# Fitting a Minibinder to the Loops of a Cupredoxin-Like Domain

A phenylalanine on a loop, met by side chains from the binder's strands, marks this site on the EfeO-type cupredoxin-like domain-containing protein from Streptomyces.

Target sequence: MAPATPGAPVASNGVAIAGFAFSPSTLTVSKGTTVTWVNEDRAPHTVTGAGGLNSPVLRGGDSYSFTFHSAGTFSYGCDIHSFMHGTVVVK

Starting minibinder, 92 residues: QTYELELKKIAKKEPELRKILKRLAKHHFYAGAIANENGILEIAITEYDENDPSSYDFKVYPFNINVKGKSKKEQLKIIMKTLKKFIKKHIQ

Computed backbone of the complex, before any changes:
Amino acid sequence: MAPATPGAPVASNGVAIAGFAFSPSTLTVSKGTTVTWVNEDRAPHTVTGAGGLNSPVLRGGDSYSFTFHSAGTFSYGCDIHSFMHGTVVVK
Amino acid sequence: QTYELELKKIAKKEPELRKILKRLAKHHFYAGAIANENGILEIAITEYDENDPSSYDFKVYPFNINVKGKSKKEQLKIIMKTLKKFIKKHIQ
């Protein structure tokens, strides 16, 4: 039997874009985590911000994934709707 | 403090708002709202034809309303009034 492997969820941390908001508005992940945004609104949105977050326009049902390799606090928003804000905290 | 209003979620319990949002969506308008830390309610109505994959020009109709001291319930009434006025101007 192999030694116990530390389990870390990596590829499935998600943020829903719904109701002109990012849910959760703050997401905390470990280094190396891939975060996926899914636009559940019919309106278009973007994921744009710190750390190189620069999605294309996401139509309804579109997704955008980004892998965070460095610890930090990464603020982002929507380029189309300037009141939309989110944060990814990477530890 | 910034407060996000998920109008779609609120509409599940508010039949008047649900009718308003359904009417807007039928004509390719999608509404969102947030109350910012300065007591300003920011409403955005986005005109977007989801059935036109070449559509690049998303037209946003912004509304900024001072709601300092108003409850969430009062703010919802203001949102609905704003959306109804928009419907009268742009759909009829």

Every structure and binding outcome here is computed rather than measured. Each variant is made from, and compared with, the template: the best design so far.

## The edges of the interface

Binder loop residue D49 only grazes target R59. How does predicted affinity change with D49->I?

Prediction: It falls sharply, and the model finds no reliable pose. The aspartate may help shape its loop, since so slight a contact does not explain the loss.

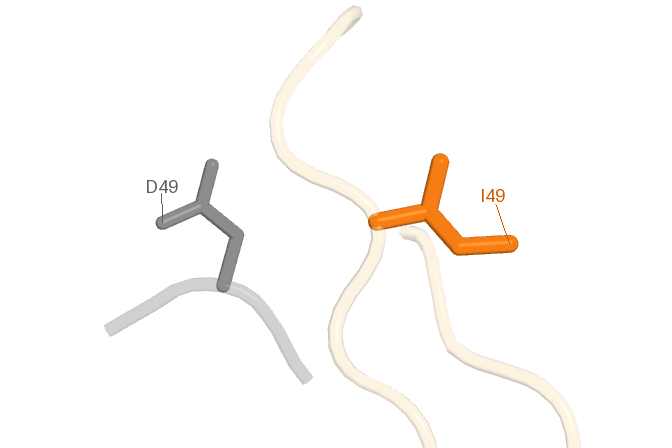
D49->I is laid onto the template's pose, old side chain gray and new orange, with no target residue (blue in other close-ups) near enough to draw. Dashes in these pictures mark polar contacts in a single prediction; the text counts only contacts that most of the models share.

Binder loop residue E6 brushes target A18, G19 and A21. If I introduce E6->V, does predicted binding go down?

Prediction: No, it holds steady. Valine rests against target G19 while binder E4 loses contact with target A21, possibly an even trade. The substitution is not kept.

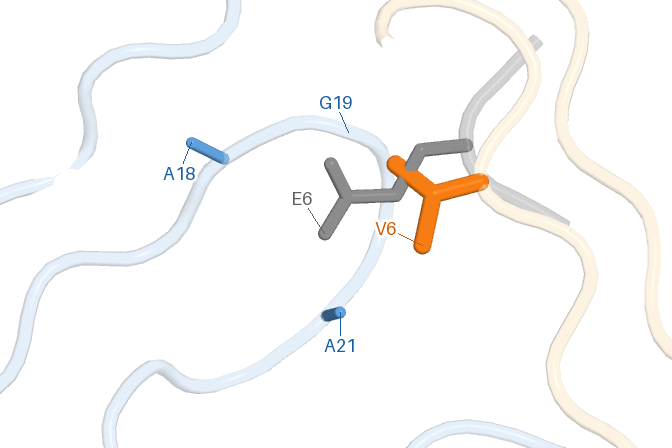
E6->V is shown with target A18, G19 and A21.

## The central patch and its surroundings

Binder T46, on strand 2, hydrogen-bonds to target H81, and binder loop residue F58 lies against target P44, V57 and I80. What is the expected binding outcome of T46->K and F58->Y, together with E6->R at the edge?

Prediction: A large reduction, with no dependable pose. Added charge or polarity may suit this largely nonpolar patch poorly, but no single substitution can be blamed.

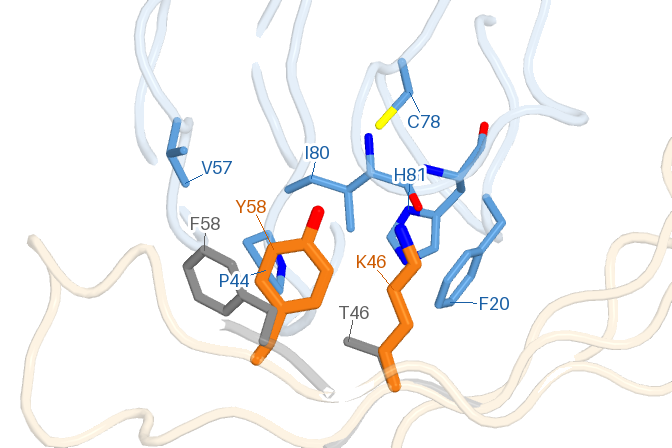
T46->K and F58->Y are laid onto the template's pose near target P44, V57, I80 and H81.

Binder K85, in helix 3, makes no lasting target contact. True or false: K85->E is predicted to outperform the template in binding.

Prediction: False, the two roughly tie, and the template stays. Glutamate also makes no lasting contact, which may explain the tolerance, although binder E4 loses target A21 and binder S55 loses its backbone hydrogen bond to target R59.

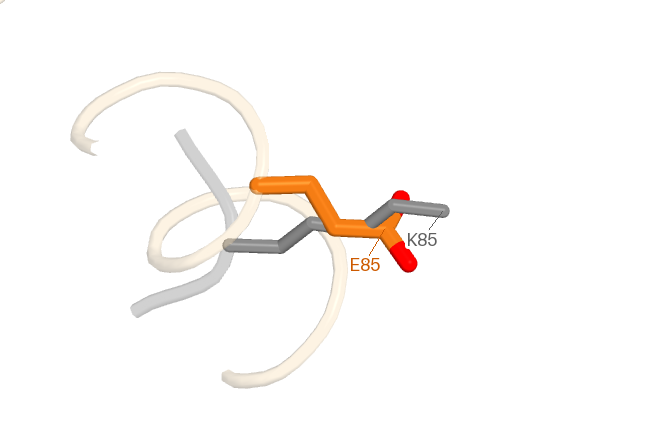
K85->E is shown with no target residue near enough to draw.

Binder loop residue E50 lies against target R42 and forms a salt bridge with it. What does E50->Q do to predicted affinity?

Prediction: It falls, and the pose becomes uncertain. Glutamine is similar in size but neutral, suggesting that the negative charge matters.

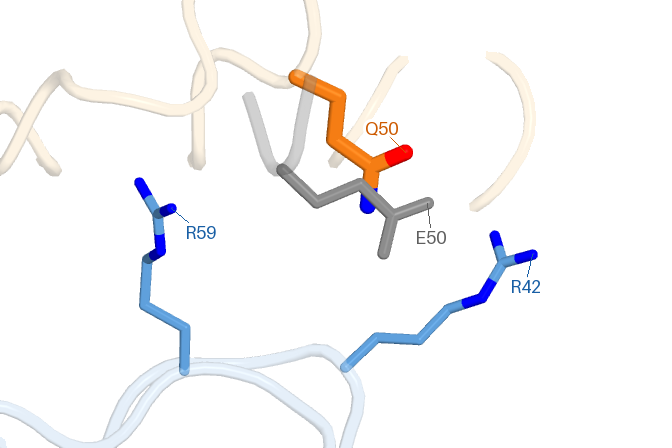
E50->Q is shown with target R42 and R59.

Binder K8, in helix 1, just reaches target E40. If I introduce K8->H, does modeled binding go down?

Prediction: Yes, it drops, and no pose is convincing. Shorter and mostly uncharged, histidine may give up an attraction to that glutamate.

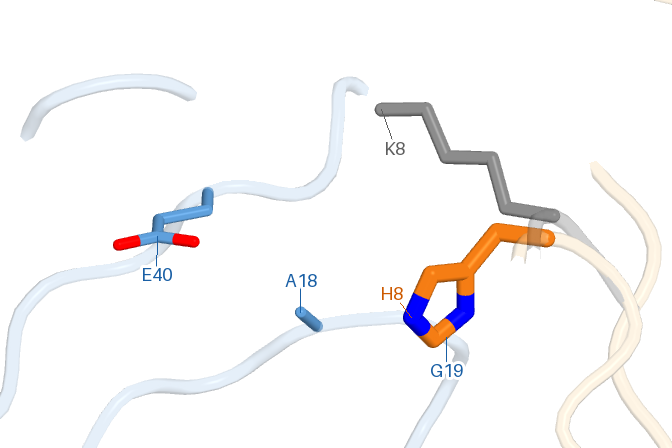
K8->H is laid onto the template's pose beside target A18, G19 and E40.

## The strands and the arginine-facing loop

Binder E42, on strand 2, leans on target F83. What is the predicted binding outcome of E42->N?

Prediction: No meaningful shift, so the template keeps glutamate. Asparagine still meets the ring, suggesting that this contact needs no charge.

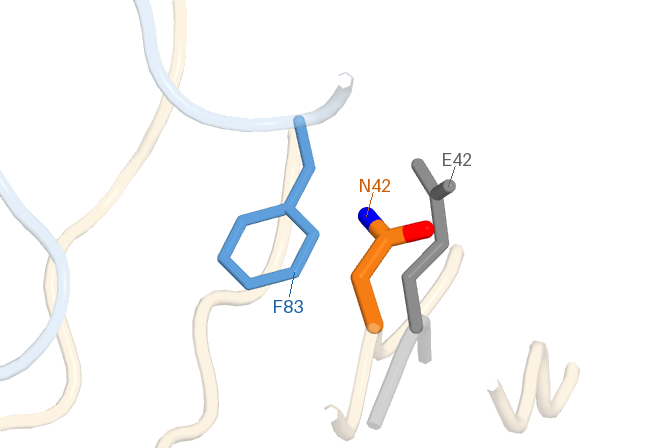
E42->N is shown with target F83.

Binder G32, on strand 1, skims target F20 and F83. In a binder loop, S54 grazes target R59 and S55 makes a backbone hydrogen bond to it. True or false: combining G32->A, S54->D and S55->A improves predicted binding.

Prediction: False, the variant underperforms and cannot be placed reliably. This result alone cannot separate the effects of the substitutions.

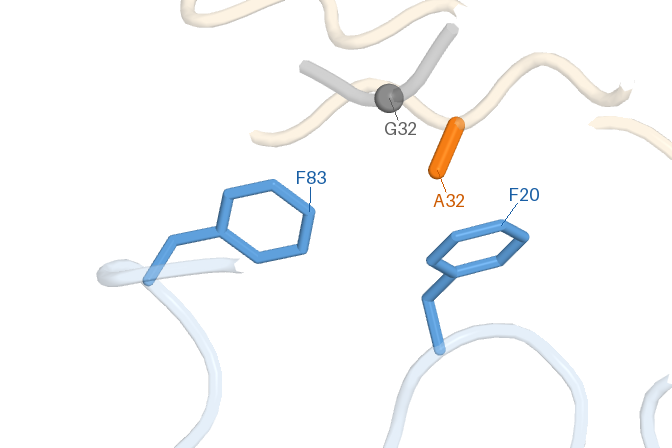
G32->A is shown with target F20 and F83.

Binder loop residue Y48 rests against target P44 and R59 and hydrogen-bonds to the arginine. How does predicted affinity respond to Y48->H?

Prediction: It falls, leaving the pose in doubt. The smaller ring probably cannot both cover the proline and reach the arginine.

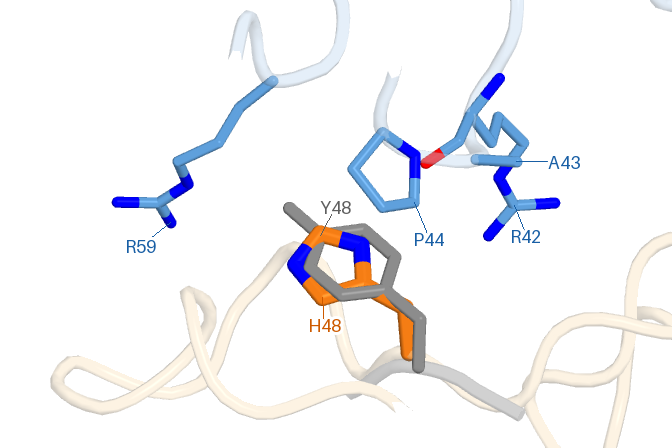
Y48->H is shown with target R42, A43, P44 and R59.

Binder A31, on strand 1, brushes target F20, while binder E42 meets target F83 and binder Y48 meets target P44 and R59. If I introduce A31->Q, E42->D and Y48->E, does expected binding go down?

Prediction: Yes, it drops, with no trustworthy pose. Losing the tyrosine would fit the histidine result, though the other substitutions may contribute.

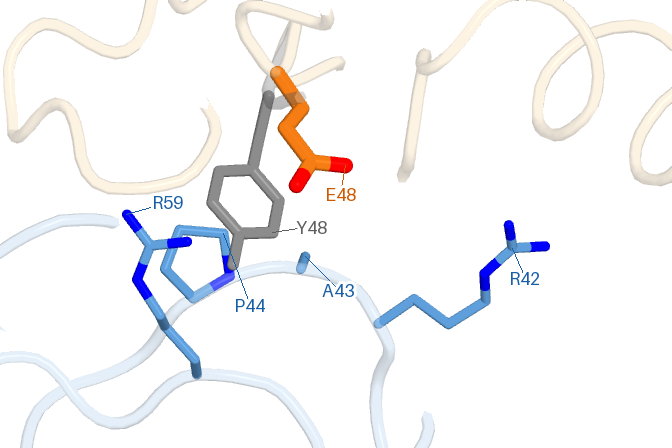
Y48->E is laid onto the template's pose near target R42, A43, P44 and R59.

Binder loop residue D52 makes a backbone hydrogen bond to target R59, and binder V60, on strand 3, grazes target I80. What is the predicted binding outcome of D52->M and V60->Y, together with E42->F beside target F83?

Prediction: A large reduction, and the model settles on no clear pose. The bulkier side chains may crowd the interface, but their separate effects are unknown.

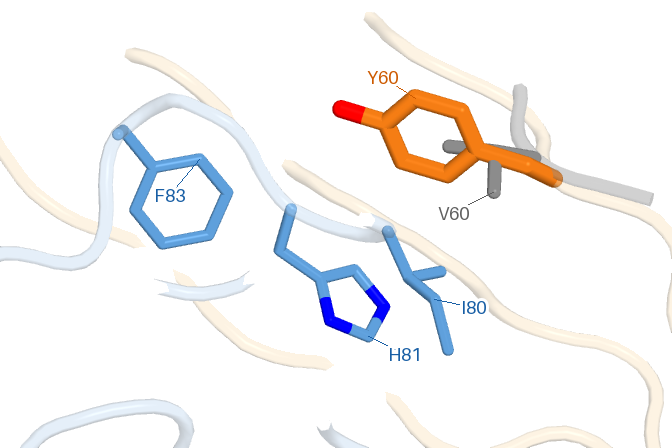
V60->Y is shown with target I80, H81 and F83.

Binder T46 holds its hydrogen bond to target H81 in the template. True or false: T46->M is expected to bind better.

Prediction: False, it underperforms badly and lacks a reliable pose. Both this methionine and the earlier lysine are long, so the position probably calls for a short polar side chain.

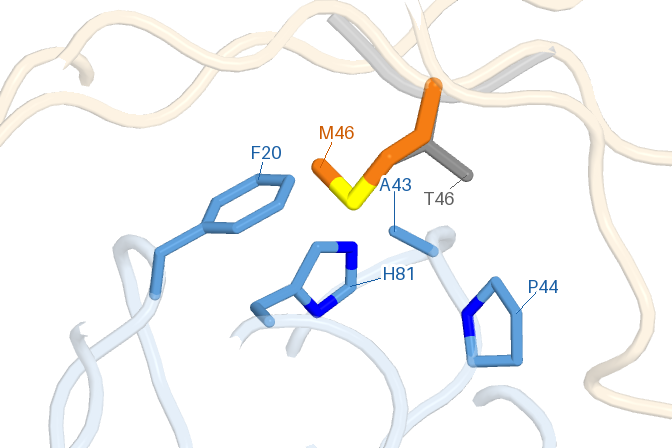
T46->M is laid onto the template's pose among target F20, A43, P44 and H81.

## Strand 1 and the target's phenylalanines

Binder G32 makes only glancing contact with target F20 and F83. How does predicted affinity change with G32->A alone?

Prediction: It falls steeply, and the pose is uncertain. Even a methyl group may keep the strand from approaching these rings. The contacts do not explain why the earlier combination containing this substitution loses less.

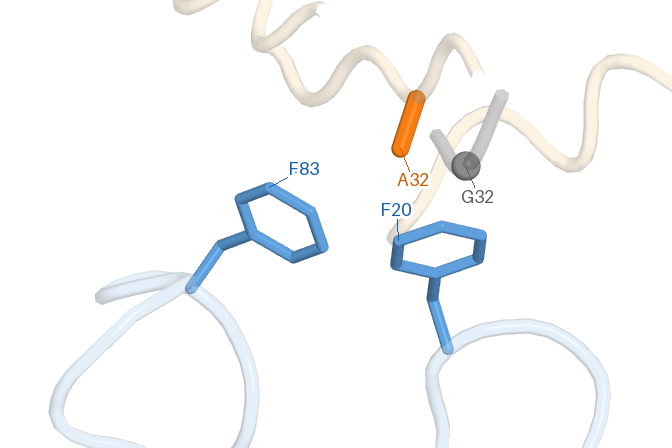
G32->A is shown beside target F20 and F83.

Binder Y30, on strand 1, lies against target F20, R42 and A43 and hydrogen-bonds to the arginine. If I introduce Y30->W, does computed binding go down?

Prediction: Yes, it drops sharply, with no convincing placement. Tryptophan lacks the hydroxyl and may be too broad for the space.

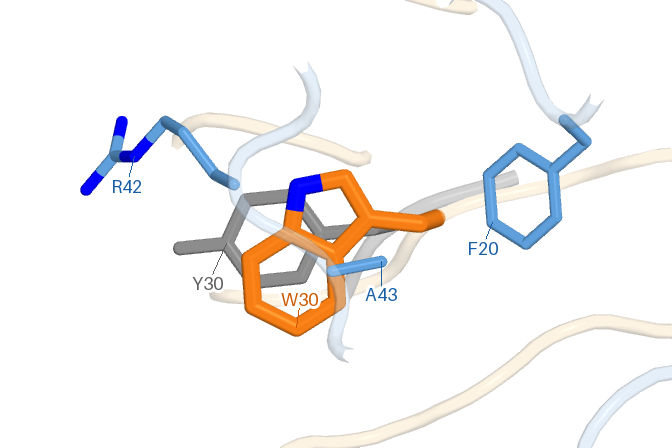
Y30->W is shown with target F20, R42 and A43.

Binder I34, further along strand 1, presses against target F83. What is the predicted binding outcome of I34->A?

Prediction: A large improvement, and this variant becomes the template. Alanine still touches the ring. Binder E6 gains contact with target A21, while binder P53 loses its backbone hydrogen bond to target R59. The smaller side chain probably lets the phenylalanine sit more comfortably against the strands.

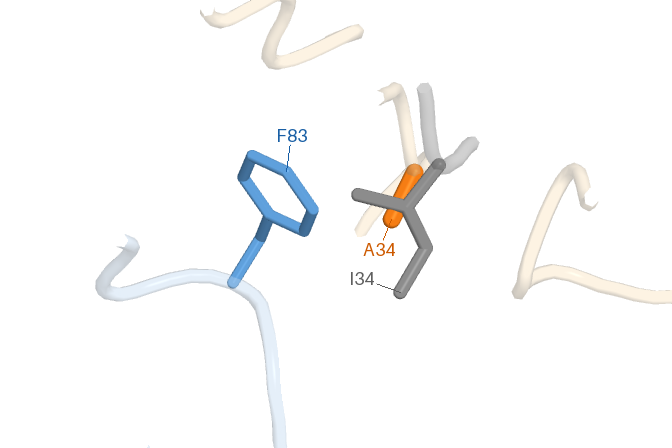
I34->A is shown with target F83.

## The flanking loops

In this template, binder D52 has no lasting target contact. True or false: D52->S is predicted to outperform the template in binding.

Prediction: True, and the substitution is carried forward. Serine makes a backbone hydrogen bond to target R59. Binder S55 now lies against target V57 and R59, and binder Y56 against target V57, though binder E6 loses target A21. A small neutral residue may let the loop settle closer.

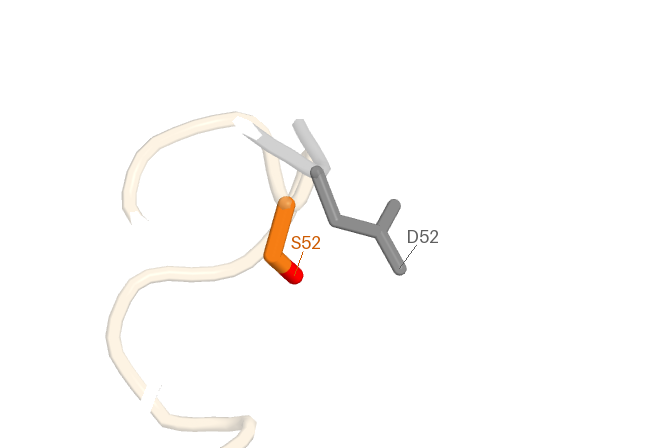
D52->S is shown with no target residue near enough to draw.

Binder loop residue E4 now has no stable contact, binder E6 skims target A18, G19 and A21, and binder S55 rests on target V57 and R59. How does predicted affinity change with E4->H, E6->K and S55->A?

Prediction: It rises, and all three are kept. Histidine hydrogen-bonds to the backbone of target F20 and touches target A21 and F83. Lysine hydrogen-bonds to target S23, alanine retains the serine's contacts, and binder E50 regains its packing against target R42. The new bonds plausibly help, but no substitution is tested alone.

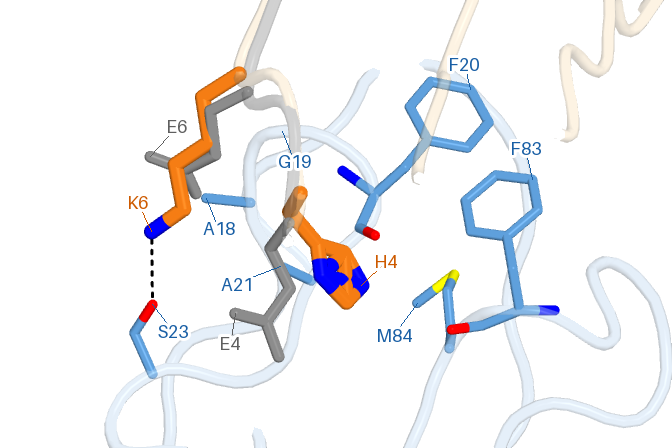
E4->H and E6->K are shown with target residues including F20, A21, S23 and F83.

## The whole interface

The best design carries E4->H, E6->K, I34->A, D52->S and S55->A. It is predicted to bind far better than the start, and its interface is modeled with confidence.

Final sequence: QTYHLKLKKIAKKEPELRKILKRLAKHHFYAGAAANENGILEIAITEYDENSPSAYDFKVYPFNINVKGKSKKEQLKIIMKTLKKFIKKHIQ

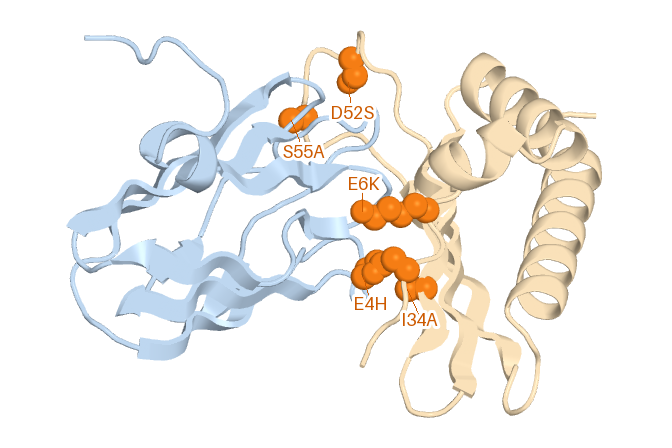
The final complex shows the target in pale blue and the binder in pale orange, with side chains that differ from the start as orange spheres.

Around target F83, the predictions favor a low surface on the binder: glycine at 32 and alanine at 34, alongside the unvaried A44. Binder position 42 accepts glutamate or asparagine. They favor binder Y30 and a negatively charged E50 against target R42, binder Y48 across target P44 and R59, and a short polar T46 facing target H81. Binder F58 supplies a nonpolar ring for target P44, V57 and I80.

At the flanks, the predictions favor small binder residues, S52 and A55, in the loop along target V57 and R59, and binder H4 and K6 near target A21 and S23. The support for binder positions 4, 6 and 55 applies only to the combination.

The predictions argue against added bulk at binder positions 30, 32, 34 and 46, against replacing the binder's Y48 or K8 with histidine, against isoleucine in place of its D49, and against neutralizing its E50.